Student: The target is an ester cyclase from Mucilaginibacter: MENEKSNTIRSWYNEVWNSGNAGAIAEMMHPEANAFGLSPEPIVGSDGFRPFYEAFNNDYAGIHVTVEKMLVDGDYVTAICTVTATHKQSGKPVNFMGTSITRVQEGKITEGWNFFDFLTLNLQTGKISPEQLV

The starting design is an 81-residue minibinder: GRRRRRRRAIFRAVLRPAERRMARTGMEGNPKVRRQLREIPHAFDVLADFDDDDDDEAFARLARIIMNDFILVVFEERRRR

Backbone model:
Amino acid sequence: MENEKSNTIRSWYNEVWNSGNAGAIAEMMHPEANAFGLSPEPIVGSDGFRPFYEAFNNDYAGIHVTVEKMLVDGDYVTAICTVTATHKQSGKPVNFMGTSITRVQEGKITEGWNFFDFLTLNLQTGKISPEQLV
Amino acid sequence: GRRRRRRRAIFRAVLRPAERRMARTGMEGNPKVRRQLREIPHAFDVLADFDDDDDDEAFARLARIIMNDFILVVFEERRRR
């Protein structure tokens, strides 16, 4: 269940997101790795991840990612996560779930697919109202 | 086998309403919506054979997360019209 691949993903969330260590992005994510599902367009490489990371930290304080469950199959780690934070503009707490499927090779993230429940996030902050979804 | 078949049924039941909504709104040809739909089966393949006592609940959570993410993609693309 837990191995070097899953430990890498747990360290990724702890260093980059829970500890706010932006420097860890380049250390843990391969410069040619693509991340899908976090932006309208694929994030390209560790350099491309940095703007996404900075944008999220600009809008939300106290970001914490809890890894609820991990599944490992070969090089791939699936993580089911709960994200909590405070939306800076509104002061509202947010709590939403997501999952990532990440390929880990030689201690680095080499590719990732993300499915995060940003709809719930936008409803919690009021950016989207339930009436707009009908 | 039997576990994979059950999980495939759950996955299709969660996705079918979103696919029908996509068709009603004319978004099925949208490149961003199509890219999102291509990525969903990979998540299914990774989890379909996982052998864990609470696999079905974790799988149901995954399906709901993917559904909500997909709904948001369709919603945002419609707003650009």

How does it sit on the target?

Tutor: It has no reliably predicted position. Every structure and change in binding we discuss comes from computation, not observation.

Student: Consider glutamine in place of Glu39, in the binder's second helix, with no defined contacts yet. Does it raise, lower, or preserve binding?

Tutor: It raises predicted binding greatly, and this becomes the current lead. The binder now settles with Gln39 against the target's Phe115. Glutamine keeps glutamate's size without its charge, which probably suits an aromatic neighbor.

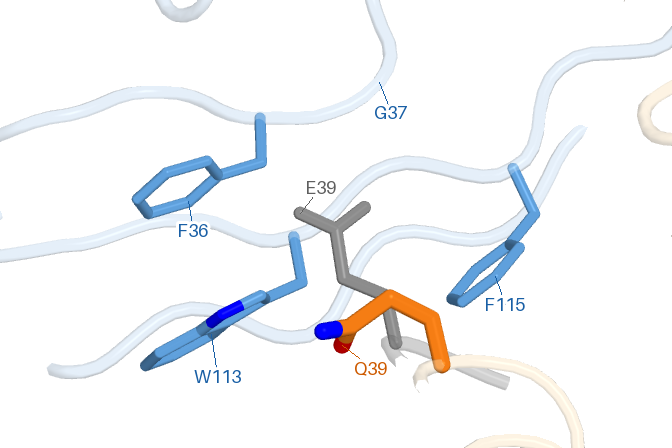
Glutamine in place of Glu39 near the target's Trp113 and Phe115, with the old side chain gray, the new one orange and target residues blue. Dashes in these pictures mark polar contacts in a single prediction; the text goes by what most predictions agree on, which may be fewer bonds.

Student: In the same helix, Val46 rests against the target's Thr78 and Ile101. What's the outcome of alanine in place of Val46?

Tutor: A large predicted improvement, so it is carried forward. Alanine keeps both partners, while the binder's Leu47 gains the target's Ile80 and the binder's Asp69 reaches the target's Phe115. The smaller side chain may let the surfaces draw closer.

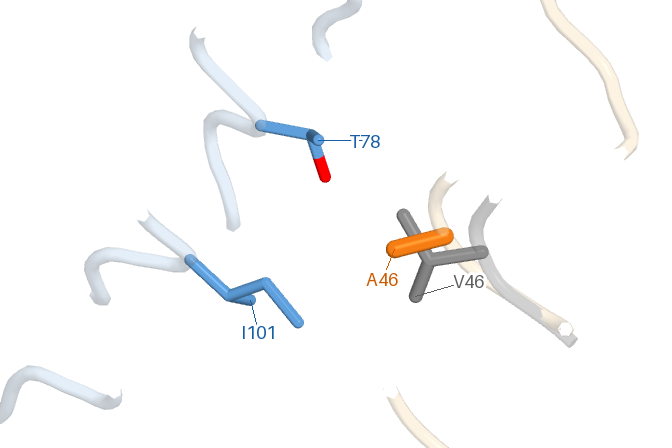
Alanine in place of Val46, with the target's Thr78 and Ile101.

Student: The binder's loop residue Phe50 lies across the target's Lys69, Met70, Leu71, Thr78 and Ile80. Is binding lost with arginine in place of Phe50?

Tutor: Yes, predicted binding declines sharply, and the binder has no dependable placement. A flexible, charged side chain is probably a poor substitute for a broad ring on this largely nonpolar patch.

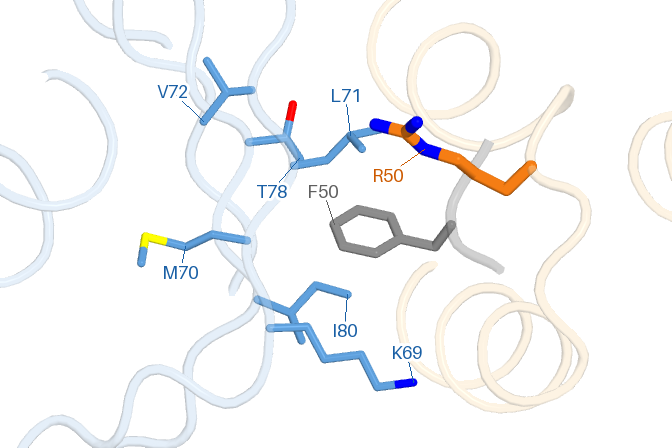
Arginine in place of Phe50, laid onto the earlier pose beside the target's Lys69, Leu71 and Ile80.

Student: In the binder's third helix, Asp69 meets the target's Phe115, and Leu72 meets its Phe118 and Leu119. What is the impact of phenylalanine in place of Asp69 together with arginine in place of Leu72?

Tutor: Computed binding strength decreases greatly, and the docking becomes uncertain. The ring could crowd the interface, or arginine could spoil a hydrophobic contact. This trial cannot separate the two.

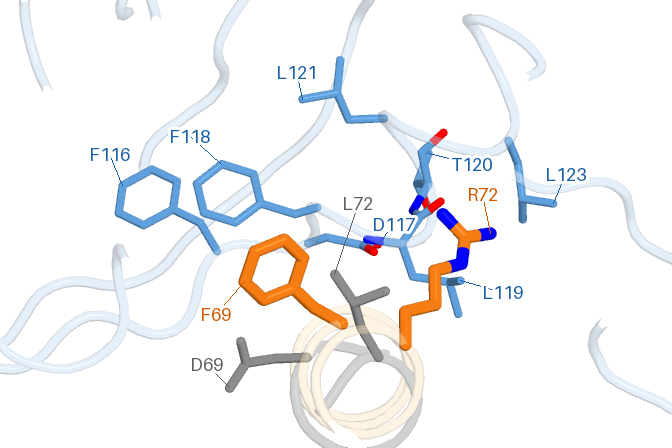
Phenylalanine in place of Asp69 and arginine in place of Leu72, laid onto the earlier pose near the target's Phe116, Phe118 and Leu119.

Student: Ala43, in the second helix, also touches the target's Phe115. Would serine in place of Ala43 be a step backward?

Tutor: Yes, modelled binding worsens greatly, with no trustworthy pose left. Serine adds only a hydroxyl, but burying it without a hydrogen-bond partner is costly, which may be the trouble here.

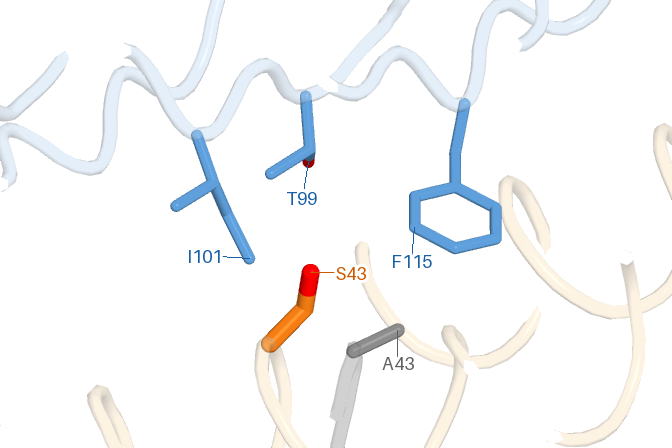
Serine in place of Ala43, with the target's Thr99, Ile101 and Phe115.

Student: Lys32, earlier in that helix, forms a salt bridge with the target's Glu41. What is the expected outcome of leucine in place of Lys32?

Tutor: Probably diminished binding. Leucine leans on the target's Pro40 but cannot pair with Glu41. The binder's Leu47 and Ile65 also lose the target's Ile80 and Gly98, respectively. The charge pair seems more useful than the new nonpolar contact.

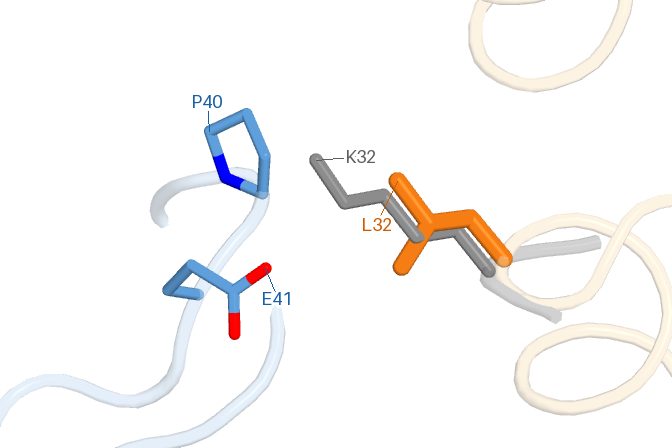
Leucine in place of Lys32, with the target's Pro40 and Glu41.

Student: Consider asparagine in place of the binder's Asp69, which lies against the target's Phe115. Does it raise, lower, or preserve binding?

Tutor: It preserves predicted binding, and the current lead stays. Asparagine keeps that contact and adds a hydrogen bond to the backbone of the target's Phe116. The charge appears dispensable, and the new bond may only repay the cost of shedding water.

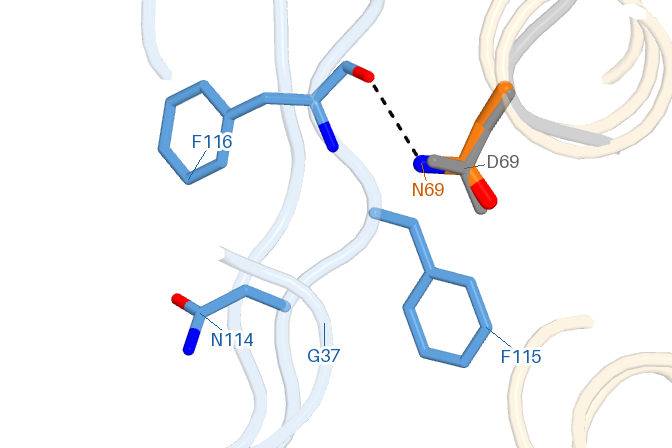
Asparagine in place of Asp69, with the target's Phe115 and Phe116.

Student: Phe50 covers the target's patch around Leu71, while Glu76, in the binder's third helix, grazes the target's Ile128. What's the outcome of leucine in place of Phe50 plus tyrosine in place of Glu76?

Tutor: A large predicted reduction. Tyrosine hydrogen-bonds to the target's Asn122, but leucine misses the target's Met70 and Thr78. The binder's Arg35 loses its hydrogen bond to the backbone of the target's Pro40, and the binder's Asp69 leaves Phe115. Poorer coverage of the patch is a plausible cause, though either mutation could be responsible.

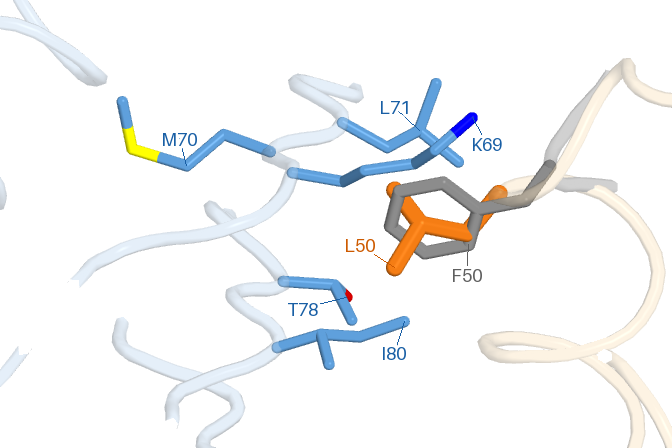
Leucine in place of Phe50, with the target's Met70, Leu71, Thr78 and Ile80.

Student: Leu47, in the second helix, sits against the target's Ile80. Is binding lost with tyrosine in place of Leu47?

Tutor: Yes, computed binding declines steeply. Tyrosine trades Ile80 for the target's Thr78 and Thr99, hydrogen-bonding to the latter. Meanwhile the binder's Ala46 loses Thr78, and its Arg35 loses the target's Pro40 backbone. The larger ring probably nudges the helix out of position.

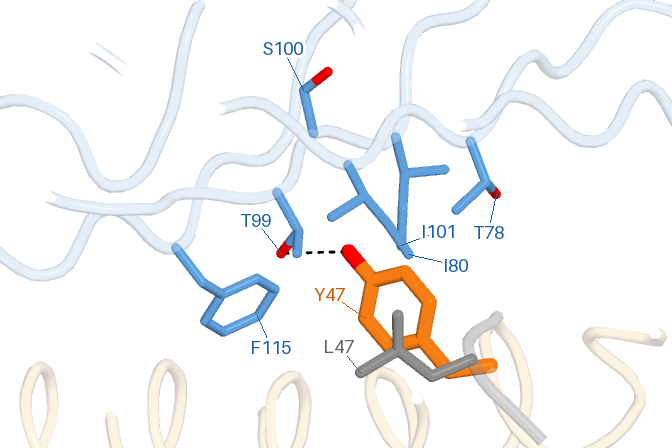
Tyrosine in place of Leu47, with the target's Thr78, Ile80 and Thr99.

Student: The binder's loop residue Asp52 makes a salt bridge with the target's Lys69. What is the impact of methionine in place of Asp52?

Tutor: Predicted binding strength increases, and this becomes the current lead. Methionine only brushes Lys69, but the binder's Asp51 gains a backbone hydrogen bond to that lysine. The loop may settle better this way, and an exposed salt bridge is often worth little.

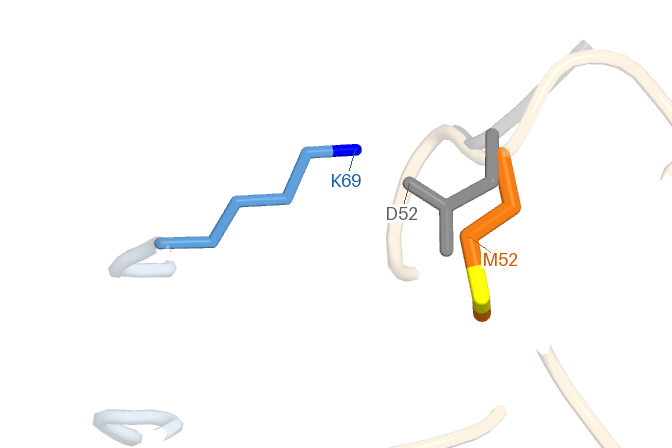
Methionine in place of Asp52, with the target's Lys69.

Student: Back to Ala43, against the target's Phe115. Would leucine in place of Ala43 be a step backward?

Tutor: Yes, predicted binding worsens greatly, although leucine still touches Phe115. The contacts alone don't explain that. Taken with the serine result, it suggests a tight space needing a side chain both small and nonpolar.

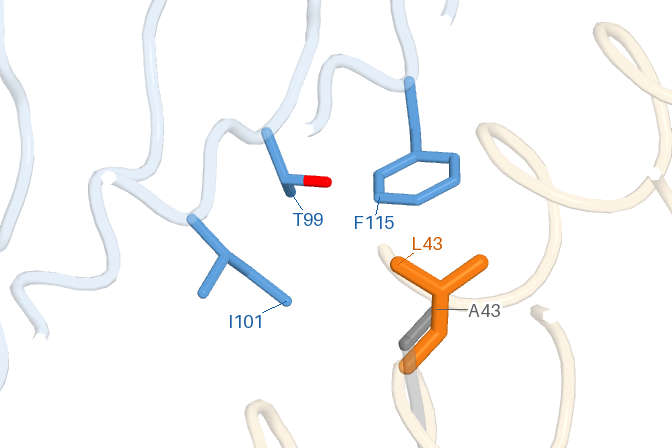
Leucine in place of Ala43, with the target's Thr99, Ile101 and Phe115.

Student: Arg21, in the binder's first helix, rests on the target's Leu133 and hydrogen-bonds to its backbone. What is the expected outcome of lysine in place of Arg21?

Tutor: Probably unchanged binding, so arginine stays. Lysine gives up the packing but hydrogen-bonds to the backbone of the target's Leu133 and Val134. Either long, positive side chain seems able to serve this end of the target's chain.

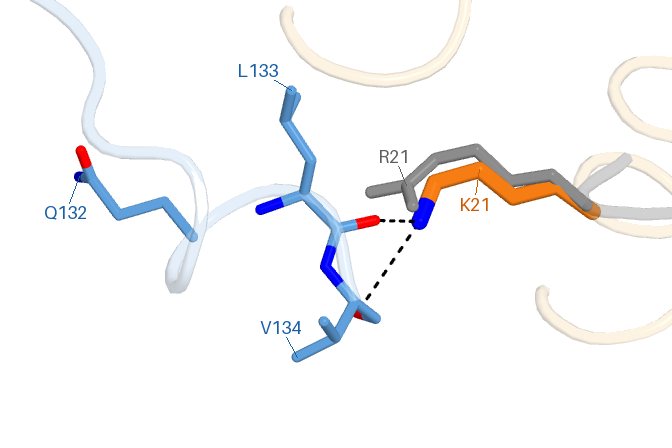
Lysine in place of Arg21, with the target's Leu133 and Val134.

Student: Consider arginine in place of Met52, which lightly touches the target's Lys69. Does it raise, lower, or preserve binding?

Tutor: It lowers predicted binding greatly. Arginine finds no lasting partner, and the binder's Asp51 loses its backbone bond to Lys69. The binder's Ile65 gains the target's Phe116, but its Leu47 and Asp69 lose the target's Ile80 and Phe115. Repulsion from the lysine may displace the loop, a problem neither aspartate nor methionine would have.

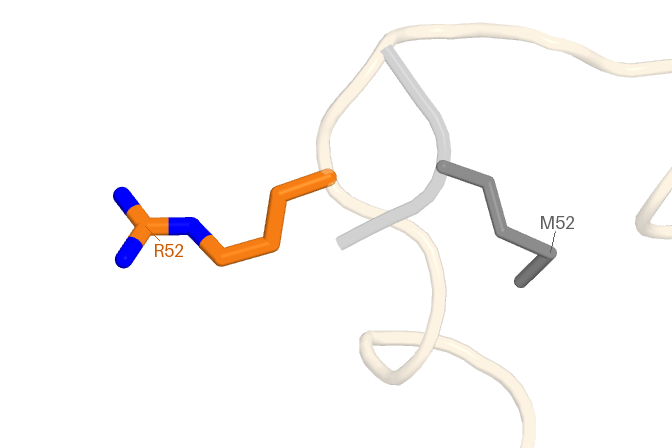
Arginine in place of Met52, with the old binder laid onto the new pose and no target residue close enough to draw.

Student: Ile66, in the third helix, is another neighbor of the target's Phe115. What's the outcome of phenylalanine in place of Ile66?

Tutor: A large predicted reduction. The ring keeps Phe115 and reaches the target's Thr99, but the binder's Ala46 loses the target's Thr78, and its Asp69 loses Phe115. The extra bulk likely props the surfaces apart.

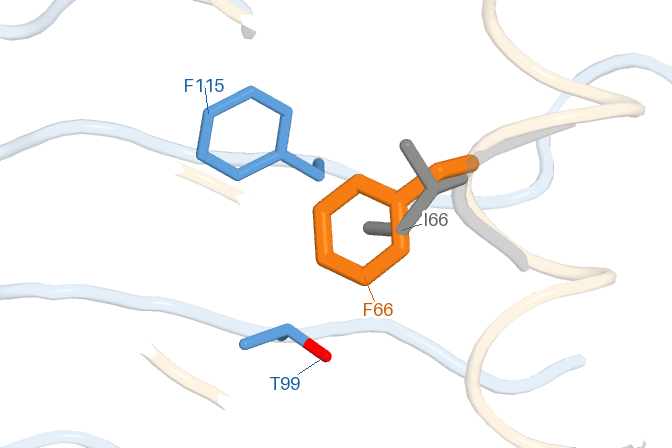
Phenylalanine in place of Ile66, with the target's Thr99 and Phe115.

Student: Leu62, in that same helix, contacts the target's Ile80. Is binding lost with lysine in place of Leu62?

Tutor: Yes, modelled binding declines sharply, and no convincing complex emerges. Lysine probably brings a charge into the hydrophobic cluster that the binder's Leu47 and Phe50 help form around Ile80.

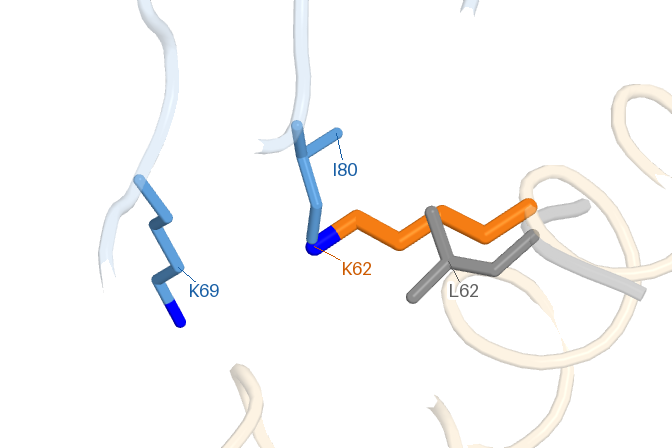
Lysine in place of Leu62, laid onto the earlier pose beside the target's Lys69 and Ile80.

Student: Gln36, in the second helix, just skims the target's Phe115. What is the impact of aspartate in place of Gln36?

Tutor: Predicted binding strength decreases greatly, and the binder's placement becomes unclear. Losing so light a contact hardly explains it. A short, negative side chain may be unwelcome near the aromatic ring, echoing glutamate at binder position 39.

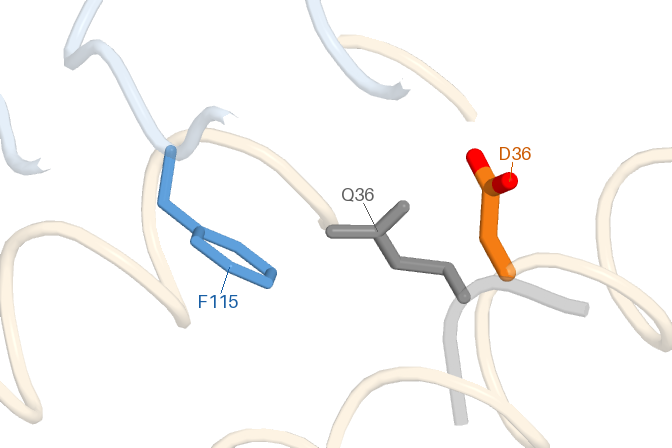
Aspartate in place of Gln36, with the target's Phe115.

Student: Gln39 lies against the target's Phe115. Would methionine in place of Gln39 be a step backward?

Tutor: No, the prediction is more like standing still, so glutamine stays. Methionine touches the target's Trp113 as well as Phe115, without clear benefit. Being uncharged seems to matter more here than being hydrophobic.

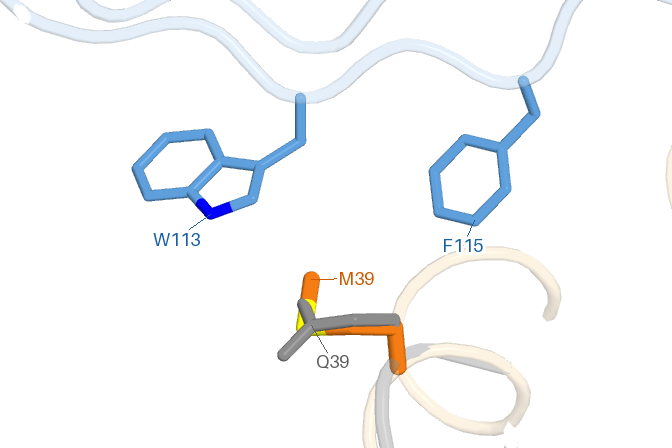
Methionine in place of Gln39, with the target's Trp113 and Phe115.

Student: Lys32 pairs with the target's Glu41, and Gln36 skims its Phe115. What is the expected outcome of arginine in place of both Lys32 and Gln36?

Tutor: Probably improved binding, and the pair joins the current lead. Arg32 keeps the salt bridge and adds contact with the target's Pro40. Arg36 lies along Phe115 and hydrogen-bonds to the backbone of the target's Asn114, while the binder's Gln39 shifts from Phe115 to the target's Trp113. Arginine's ability to combine packing with polar bonds may be the reason, but neither mutation can be credited alone.

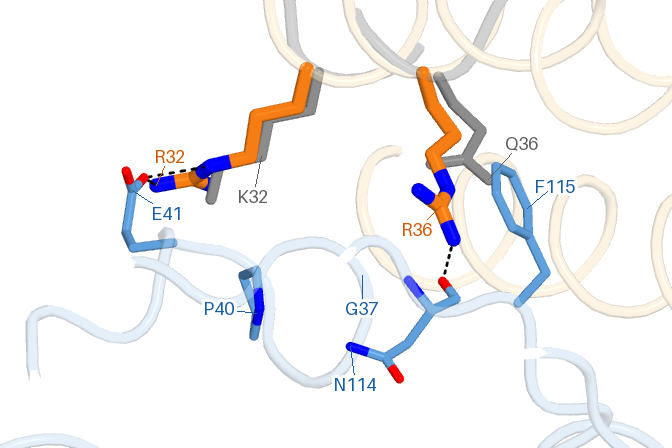
Arginine in place of Lys32 and Gln36, with the target's Pro40, Glu41, Asn114 and Phe115.

Student: Consider methionine in place of Asp51, the loop residue with a backbone hydrogen bond to the target's Lys69. Does it raise, lower, or preserve binding?

Tutor: It lowers predicted binding. Methionine makes no persistent contact. The binder's Leu47 replaces its Ala46 at the target's Thr78, and its Arg78 bonds to the backbone of the target's Val134. However, the binder's Arg32 loses its salt bridge, and its Arg21 no longer rests on the target's Leu133. Aspartate may help shape the loop so that the backbone bond can form.

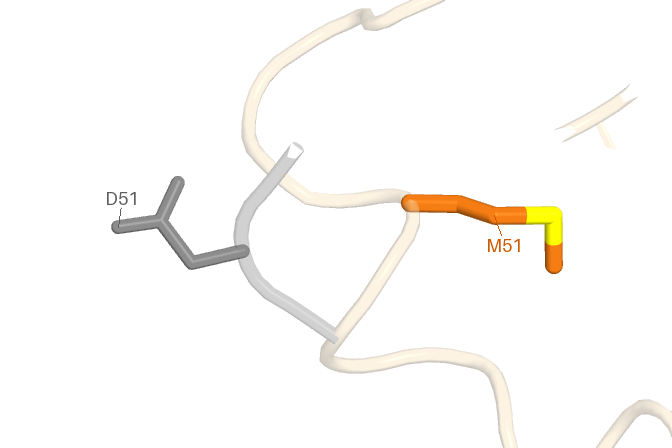
Methionine in place of Asp51, with the old binder laid onto the new pose and no target residue close enough to draw.

Student: Which design comes out best overall?

Tutor: The one carrying Arg32, Arg36, Gln39, Ala46 and Met52. It has a confidently modelled interface and far better predicted binding than the start: GRRRRRRRAIFRAVLRPAERRMARTGMEGNPRVRRRLRQIPHAFDALADFDMDDDDEAFARLARIIMNDFILVVFEERRRR

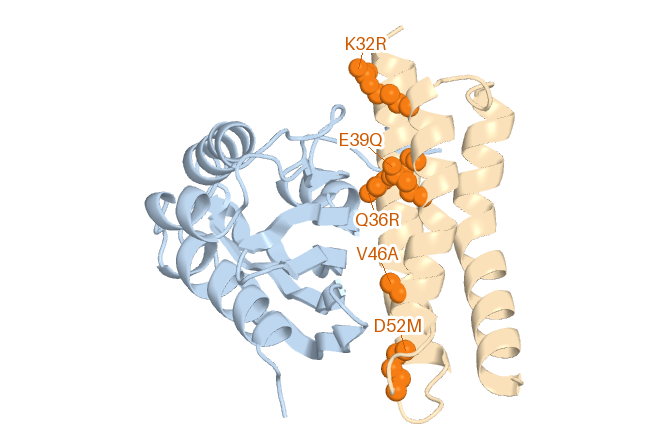
The whole final complex, with the target pale blue, the binder pale orange and side chains that differ from the start as orange spheres.

Student: So what does this target want from a binder?

Tutor: The predictions favor close, mostly nonpolar packing on its strands. The binder's Phe50, Leu47 and Leu62 gather around the target's Ile80, and Ile66 meets its Phe115. Alanine is favored at binder positions 43 and 46, facing the target's Phe115 and its Thr78 and Ile101, respectively. The third helix also lays Ile65 on the target's Met97, Ile71 and Leu72 on its Leu119, and Phe75 on its Ile128 and Leu133, though none of these is tested alone.

Around that core, the predictions favor a positive side chain at binder position 32 for the target's Glu41, best as arginine alongside Arg36. They favor glutamine or methionine at 39, aspartate at 51 and methionine at 52, and accept arginine or lysine at 21 and aspartate or asparagine at 69.

They argue against negative charge at binder positions 36 and 39, positive charge at 50, 52 and 62, a hydroxyl at 43, and added bulk at 43, 46, 47 and 66. A new contact seems to help only when the surrounding fit survives.